# Substitutions in a minibinder against PBS lyase

The target is PBS lyase from Streptomycetaceae.

Target sequence: MRASFIELARHDWAGLRCGCRESGAHLPETFTRLLEARSVEETVGYGLAGHLEEQSMLFQVAPHAVPVILAALAEDLPPFVRGHLLTMLWQLVTGESHLSESEAGEPELEEECCAAAREGIWLLYREAVSGDTETALDILEFVDPDTDRFEAFRSATAARAGKRLPRE

Starting binder sequence: MTADEIAEIIREYYVDKEFFSRRYEKFKAAGSEKEFLRQQVKYLISLGKNVELMERVYEEVKAL

Here is the predicted structure of the unmutated complex.
Amino acid sequence: MRASFIELARHDWAGLRCGCRESGAHLPETFTRLLEARSVEETVGYGLAGHLEEQSMLFQVAPHAVPVILAALAEDLPPFVRGHLLTMLWQLVTGESHLSESEAGEPELEEECCAAAREGIWLLYREAVSGDTETALDILEFVDPDTDRFEAFRSATAARAGKRLPRE
Amino acid sequence: MTADEIAEIIREYYVDKEFFSRRYEKFKAAGSEKEFLRQQVKYLISLGKNVELMERVYEEVKAL
């Protein structure tokens, strides 16, 4: 039993707008295939881009997908799945509502995504410490309102790497 | 390469180029242009968009 699938089933995807011009009714299948993939080949056609967002322009399904992504990140995932989920999460917390969503009364979907992402903040800090440090910190910069905590983790992970960021 | 030059390369992969440029300038004004650019390159690589070029662009971002 996987928490990601339990969380996936909690949302009325068919009642939500998706970037594919239809409802999110296909997202349960898309997530299921992605989360069960055992190879890169099995992910072909099941990416989240174009559904949750179109190049950082967000759709109604996006904030609903954040808790599913967080639940998945708490599991053991193949690196290619984990990487896709992390890069998608960055897009969601830094994006902006697509114009069609603003016109439909959803002008701040990125803020909803940030709020949802904060509920998994220690999952993201675990990723920063032991996984994709760069991407996790890039997400946390937008998600964590506690700047002292964020800077402490950024400094500690930079010192462990033994490198300084380039200065131009 | 400069951050602005890298951004111009990445911008070509966006349908809404004005939206891309506005986002880039927002990050740049906050001093976060390097972070913005690296995540854009990772995103394009994850989508399979000109991966050979994007890997070279990623090296330019790291040098910023």
């Amino acid at each position: 039993m996987r928490a990601s699938f339990i969380e996936l089933a909690r949302h009325d995807w068919a009642g939500l707008r998706c970037g594919c011009r239809e409802s999110g009714a296909h997202l349960p299948e898309t997530f299921t295939r992605l989360l069960e993939a055992r190879s890169v080949e099995e992910t072909v056609g099941y990416g989240l881009a174009g559904h949750l967002e179109e190049q950082s322009m967000l759709f109604q399904v996006a904030p609903h997908a954040v808790p599913v992504i967080l639940a998945a990140l708490a599991e053991d995932l193949p690196p290619f799945v984990r990487g896709h989920l992390l890069t998608m999460l960055w897009q969601l917390v830094t994006g902006e509502s697509h114009l069609s969503e603003s016109e439909a009364g959803e002008p701040e979907l990125e803020e909803e995504c940030c709020a949802a992402a904060r509920e998994g903040i220690w999952l993201l800090y675990r990723e920063a410490v032991s996984g994709d440090t760069e991407t996790a910190l890039d997400i946390l910069e937008f998600v964590d309102p506690d700047t002292d905590r964020f800077e402490a983790f950024r400094s500690a992970t930079a010192a462990r790497a033994g490198k300084r960021l380039p200065r131009e | 390469m400069t951050a602005d030059e890298i951004a111009e390369i990445i911008r070509e992969y966006y349908v809404d180029k004005e939206f891309f440029s506005r986002r880039y300038e927002k990050f740049k004004a906050a001093g976060s242009e390097k972070e913005f650019l690296r995540q854009q390159v990772k995103y394009l690589i994850s989508l399979g968009k000109n991966v050979e070029l994007m890997e070279r662009v990623y090296e330019e971002v790291k040098a910023l």

All structures and outcomes here are computed predictions, untested by experiment.

## Design 1: Y13→H

Problem: Binder Y13, in helix 1, has no steady contact with the target. What does Y13→H do?

Solution: The design ranks better than the start, and H13 is carried forward. Histidine makes no steady contact either, and binder K42 loses its salt bridge to target E134, so the contacts do not explain the gain.

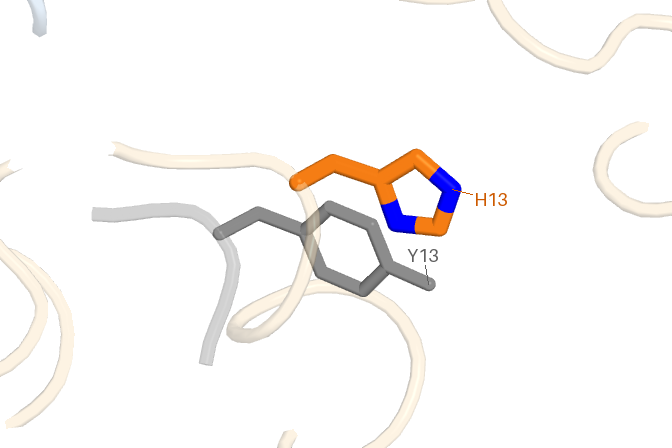
Y13→H, with the old side chain gray and the new one orange; target residues, blue in close-ups, are too distant to appear here. Each close-up shows one of several predicted models, with close polar atoms joined by dashes; some don't hold up in repeat predictions, and the text doesn't count them.

## Design 2: Q40→I and Y43→H

Problem: In binder helix 3, Q40 grazes target W90 and Q91, while Y43 hydrogen-bonds to target E53 and rests against T87, M88 and Q91. How do Q40→I and Y43→H fare?

Solution: They rank far worse than the best design so far. I40 meets target W90, and H43 bonds to target T87 and touches Q91. A poorly fitting branched isoleucine or the smaller histidine ring could be responsible.

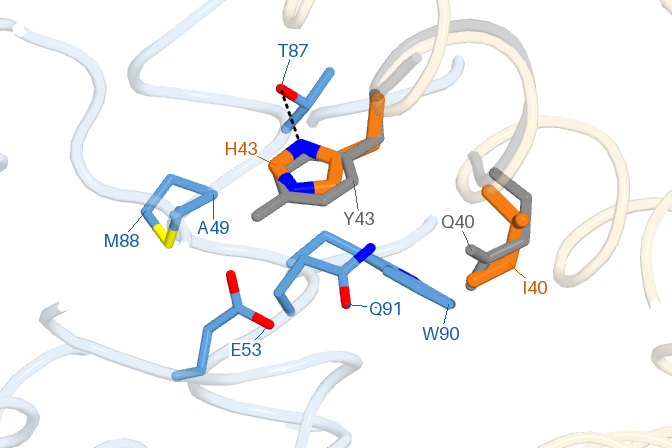
Y43→H and Q40→I beside target E53, T87, W90 and Q91.

## Design 3: F19→R, E35→R and Q39→L

Problem: Binder F19, in helix 2, touches target Q55, M57 and E96. In helix 3, E35 lies near target D138 and E141, and Q39 hydrogen-bonds to target T135 and D138. What follows from F19→R, E35→R and Q39→L?

Solution: The predicted effect is negative. Both arginines form salt bridges, but leucine cannot make glutamine's hydrogen bonds, a loss that may outweigh the new charge pairs.

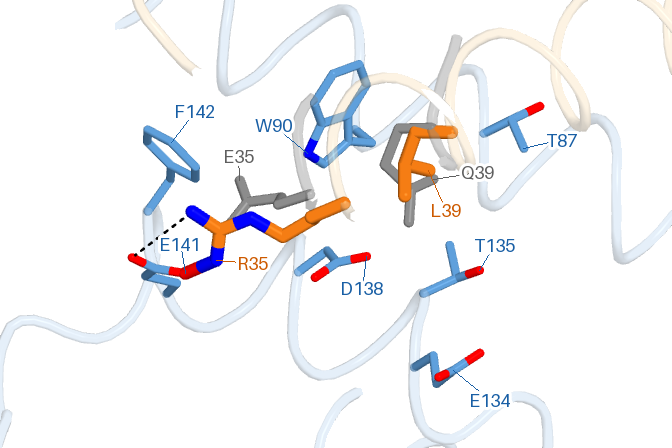
Q39→L and E35→R near target W90, T135, D138 and E141.

## Design 4: R23→L and Y43→F

Problem: Binder R23, in helix 2, hydrogen-bonds to target S56 and T94, and Y43 to target E53. What happens with R23→L and Y43→F?

Solution: The design is predicted to bind far more weakly. F43 still packs against the target, but L23 hardly reaches it. Both positions lose their hydrogen bonds, and either could contribute.

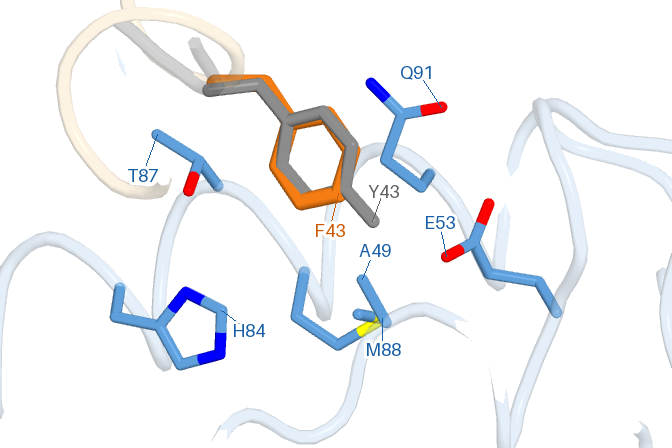
Y43→F among target A49, E53, T87, M88 and Q91.

## Design 5: Y14→H, D16→T and R22→Y

Problem: Binder loop residues Y14 and D16 contact target Q55, and R22 in helix 2 forms a salt bridge with target E96. How do Y14→H, D16→T and R22→Y rank?

Solution: They rank better, and all three are kept. H14 hydrogen-bonds to target Q55, T16 to target E54, and Y22 to target E96. The tyrosine also lies against target M57. Broader coverage of these target loops may help, though no substitution can be credited alone.

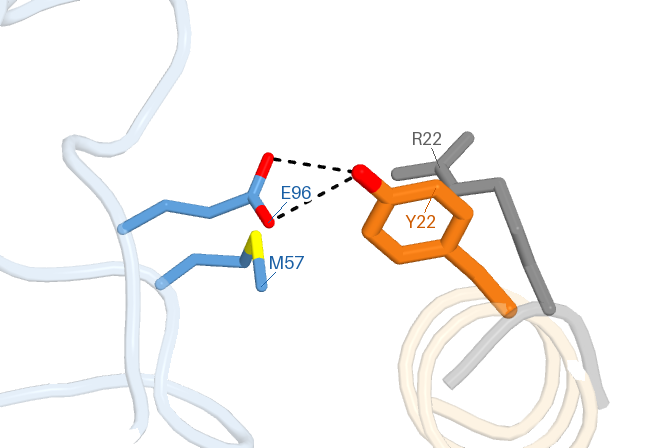
R22→Y beside target M57 and E96.

## Design 6: R23→M

Problem: Binder R23 bonds to target S56 and to both the side chain and backbone of T94. What is the effect of R23→M alone?

Solution: Weaker binding is predicted. Methionine only brushes target T94, G95 and E96, and the binder shifts position. This site probably needs arginine's hydrogen-bond donors as well as its length.

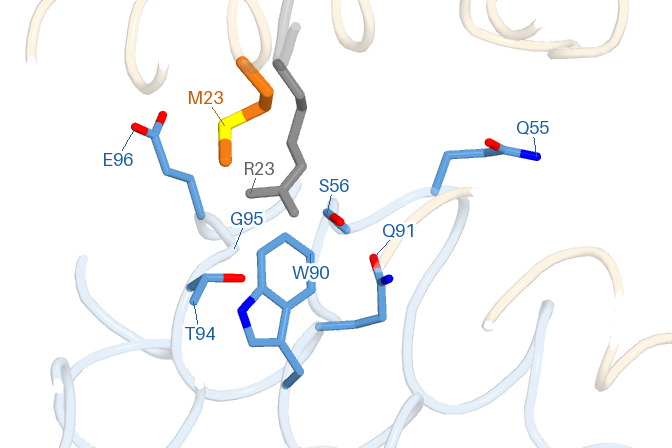
R23→M near target S56, T94, G95 and E96.

## Design 7: E35→N and Q39→T

Problem: Binder E35 bonds to target W90 beside acidic D138 and E141, while Q39 bonds to target T135 and D138. What do the shorter side chains of E35→N and Q39→T bring?

Solution: The predicted effect is strongly negative. N35 hydrogen-bonds to target W90, D138 and E141, but T39 no longer reaches target T135. Reach at position 39 may matter more than relieving repulsion at 35.

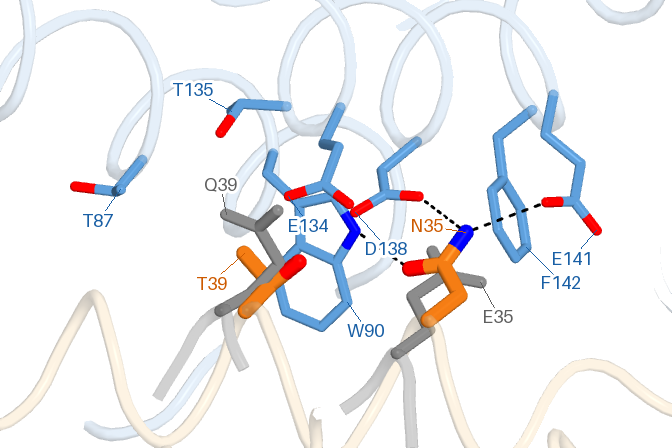
E35→N and Q39→T facing target W90, T135, D138 and E141.

## Design 8: E35→F and Y43→T

Problem: Binder E35 rests on target D138, and Y43 contacts target A49, E53, T87, M88 and Q91. Where do E35→F and Y43→T place the design?

Solution: It ranks far worse, and its position on the target cannot be reliably predicted. A nonpolar ring beside acids, or too small a side chain at 43, might be the cause.

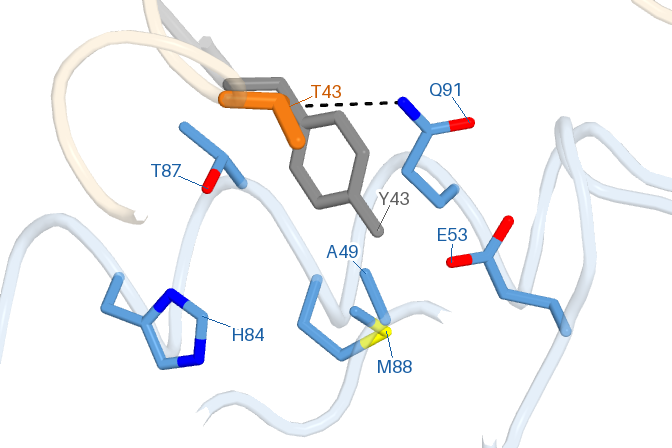
Y43→T with target A49, E53, T87, M88 and Q91.

## Design 9: F19→S and Y43→L

Problem: Binder F19 now touches target E54, Q55, M57 and H98, and Y43 still bonds to target E53. What if F19→S and Y43→L replace both rings?

Solution: The rank is about the same, and neither substitution is kept. S19 touches target Q55, and L43 sits against target T87 and Q91. New hydrogen bonds from binder Q39 and Q40 to that same pair may compensate for lost contacts. The bond to target E53 appears dispensable here.

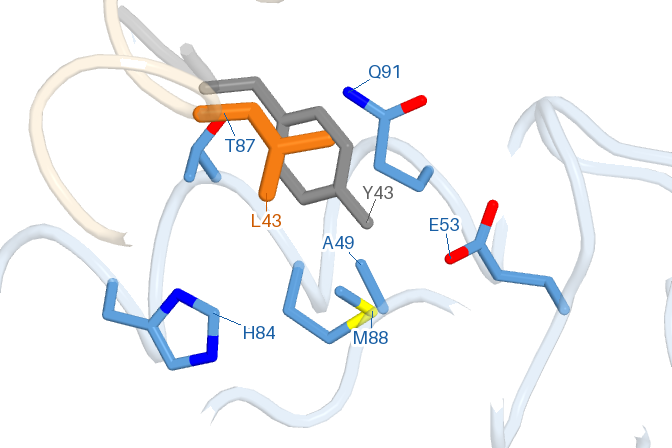
Y43→L beside target E53, T87, M88 and Q91.

## Design 10: E35→R and K42→F

Problem: Binder E35 faces like charges, while K42, also in helix 3, forms salt bridges with target D132 and E134 and bonds to T135. How do E35→R and K42→F compare?

Solution: They rank worse. R35 pairs with target D138 and E141 but approaches positively charged R154, and F42 makes scant contact. Losing lysine's polar interactions plausibly cancels any benefit.

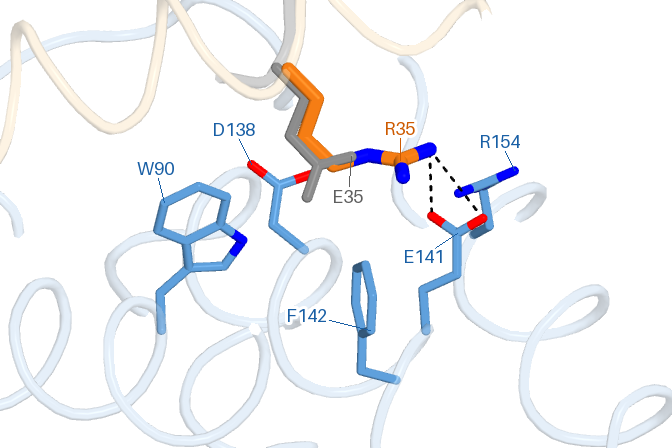
E35→R near target D138, E141 and R154.

## Design 11: S32→L and S46→L

Problem: In binder helix 3, S32 has no lasting target contact, and S46 hydrogen-bonds to target H84 and T87. What comes of S32→L and S46→L?

Solution: The design is predicted to bind more tightly and becomes the best design so far. L32 lies against target E141 and F142, and L46 against target H84 and T87. The binder shifts, and its V15 and T16 bond to target Q55. Extra buried surface from either leucine may explain the gain.

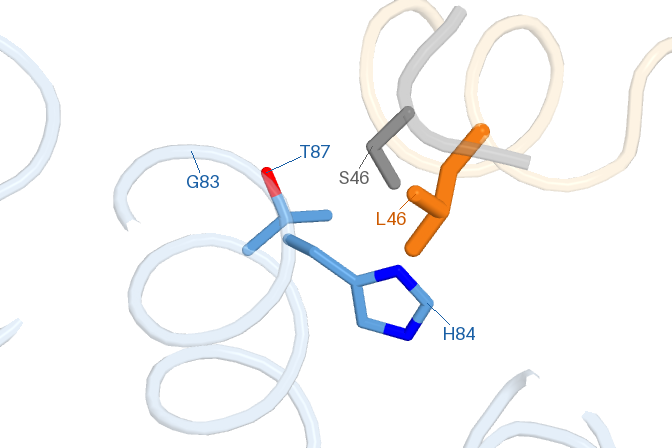
S46→L beside target G83, H84 and T87.

## Design 12: F19→Y

Problem: Binder F19 now rests on target S56, M57 and E96. Does adding a hydroxyl through F19→Y matter?

Solution: The predicted effect is neutral, and F19 stays. Y19 touches target Q55 and M57 without adding a hydrogen bond, suggesting that the hydroxyl has little to offer.

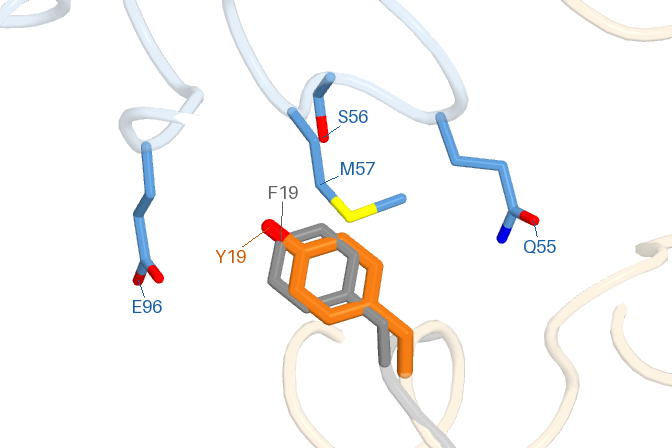
F19→Y among target Q55, S56, M57 and E96.

## Design 13: F36→Y and R38→N

Problem: In binder helix 3, F36 leans on target W90, and R38 forms salt bridges with target E134 and D138. What do F36→Y and R38→N change?

Solution: Predicted binding is much weaker. Y36 still meets target W90, but N38 offers only a hydrogen bond to target E134. The missing salt bridges are a likely cause, although the added hydroxyl could also be costly.

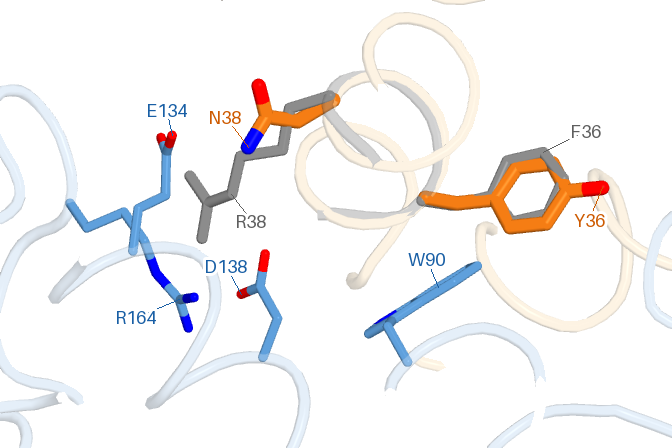
R38→N and F36→Y with target W90, E134 and D138.

## Design 14: F36→L, Y43→Q and L46→H

Problem: Binder F36 touches target W90, Y43 bonds to target E53 and Q55, and L46 covers target H84 and T87. How do F36→L, Y43→Q and L46→H fare together?

Solution: The design ranks far worse, with no dependable bound arrangement to inspect. Making several packing residues smaller or more polar may undermine this face of helix 3.

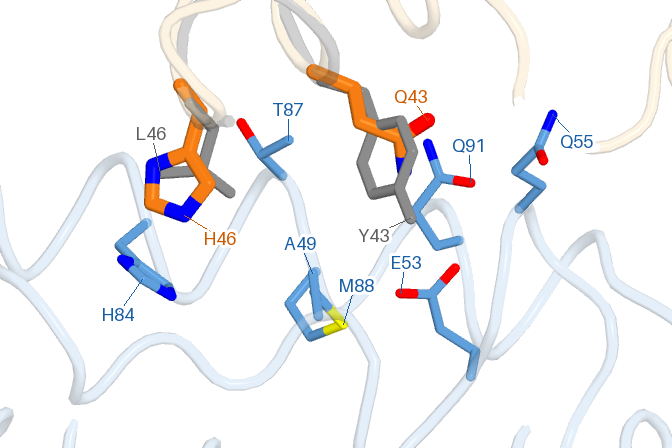
Y43→Q and L46→H laid onto the earlier design's pose, near target E53, H84, T87 and Q91.

## Design 15: R23→Q and Q39→Y

Problem: Binder R23 bonds to target S56 and T94, and Q39 to target T135 and D138. What results from R23→Q and Q39→Y?

Solution: The predicted effect is large and negative. Q23 loses arginine's bonds. Y39 keeps glutamine's partners, but binder L32 and F36 lose their packing. Short reach at 23 and crowding at 39 are both plausible causes.

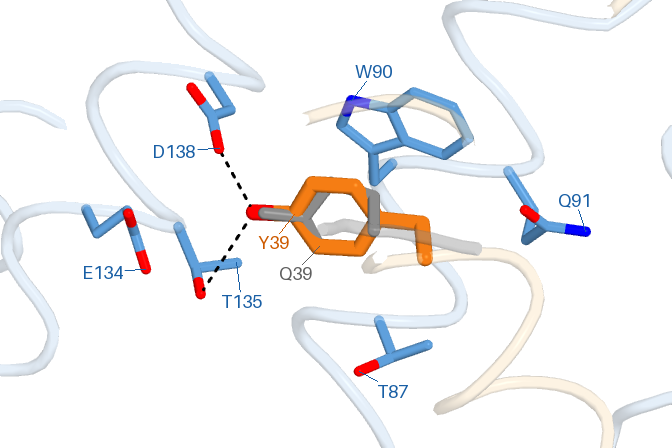
Q39→Y beside target W90, T135 and D138.

## Design 16: K62→D

Problem: Binder K62, in helix 4, has no consistent target partner. What does reversing its charge with K62→D do?

Solution: The rank hardly changes, and K62 stays. D62 touches target K163 but also nears negatively charged E134, so the effects may be small or cancel out.

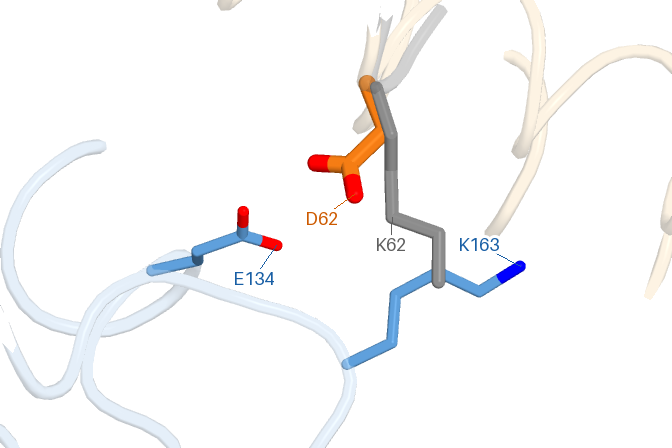
K62→D near target E134 and K163.

## Design 17: R23→P, K26→A and E35→Y

Problem: In binder helix 2, R23 bonds to target S56 and T94, and K26 pairs with target E96. Binder E35 rests on target D138. What happens with R23→P, K26→A and E35→Y?

Solution: Far weaker binding is predicted, and the binder's placement is uncertain. Proline may distort helix 2 just as two of its positive side chains are removed.

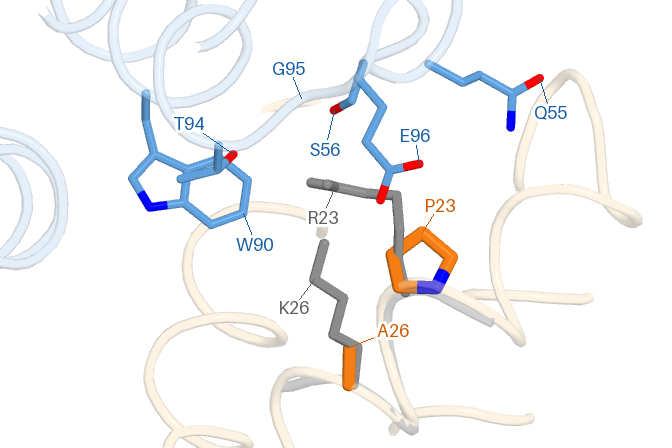
R23→P and K26→A laid onto the earlier design's pose, near target S56, T94 and E96.

## Design 18: F27→L, A30→Q and Q39→R

Problem: In binder helix 2, F27 nestles against target W90, T94 and F142, while A30 has no steady partner. Binder Q39 contacts target W90, T135 and D138. How do F27→L, A30→Q and Q39→R rank?

Solution: They rank far worse, and no trustworthy complex emerges. Disturbed packing around target W90 is one possible reason.

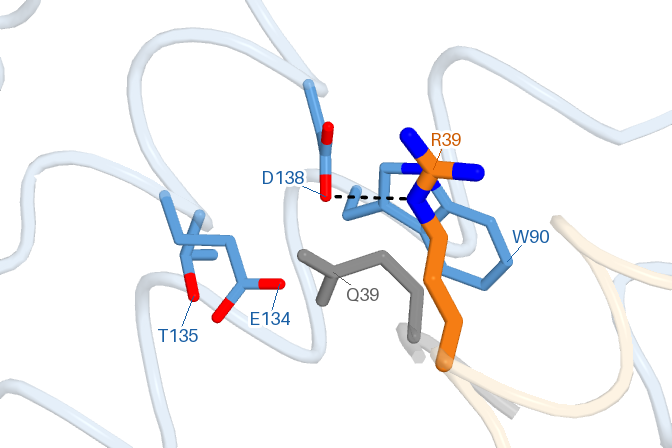
Q39→R with target W90, E134, T135 and D138.

## Design 19: H14→F and Q40→M

Problem: Binder loop residue H14 touches target Q55, and Q40 only skims target W90 and Q91. What is the effect of H14→F and Q40→M?

Solution: The predicted effect is positive, and both are kept. F14 maintains contact with target Q55, and M40 settles against target W90. Flexible methionine may fit more comfortably than the isoleucine of design 2, which also reaches W90, but neither is tested alone.

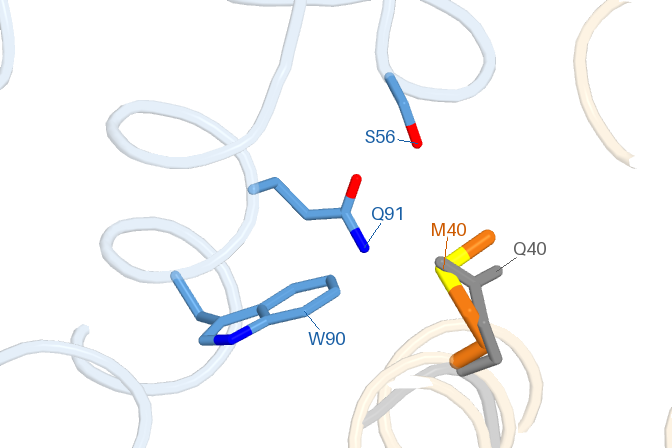
Q40→M beside target S56, W90 and Q91.

## The overall best design

Design 19 is the best overall and ranks far better than the start. It carries Y13→H, Y14→F, D16→T, R22→Y, S32→L, Q40→M and S46→L, and its interface is predicted with confidence.

Final binder sequence: MTADEIAEIIREHFVTKEFFSYRYEKFKAAGLEKEFLRQMVKYLILLGKNVELMERVYEEVKAL

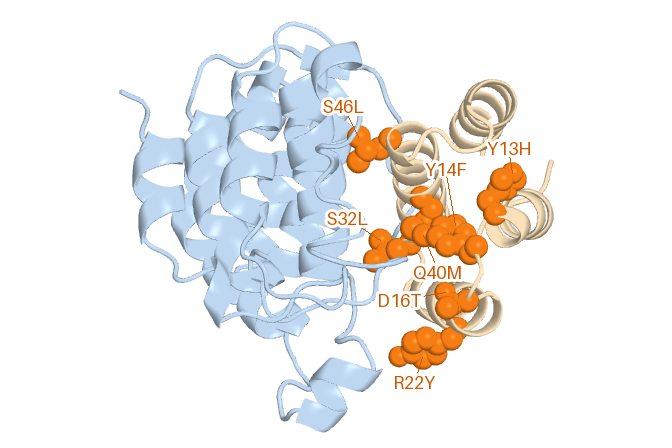
The final complex, with the target pale blue, the binder pale orange and side chains that differ from the start as orange spheres.

## What this target wants from a binder

The predictions favor nonpolar packing around target W90, supplied by binder F27, F36 and M40. Binder L32 and L46 extend that packing to target F142 and H84, respectively.

They also favor polar side chains of suitable reach. Binder R23 has the clearest support, since replacing it alone ranks worse. Binder Q39 bonds to target T135 and D138, while binder R38 and K42 complement the target's acidic D132, E134 and D138. Every replacement of these three accompanies a worse rank, though always alongside other substitutions.

Against the target loops bearing Q55 and E96, the favored binder presents F14, T16, Y22 and K26, mixing aromatic packing with polar bonds. Binder positions 19 and 62 appear tolerant. Position 43 suits tyrosine, with leucine tolerated in one combination.

The predictions argue against shortening the polar anchors or making them nonpolar, and against disturbing several packing residues at once. New contacts are no guarantee either: salt bridges from binder position 35 do not rescue designs that also give up Q39 or K42.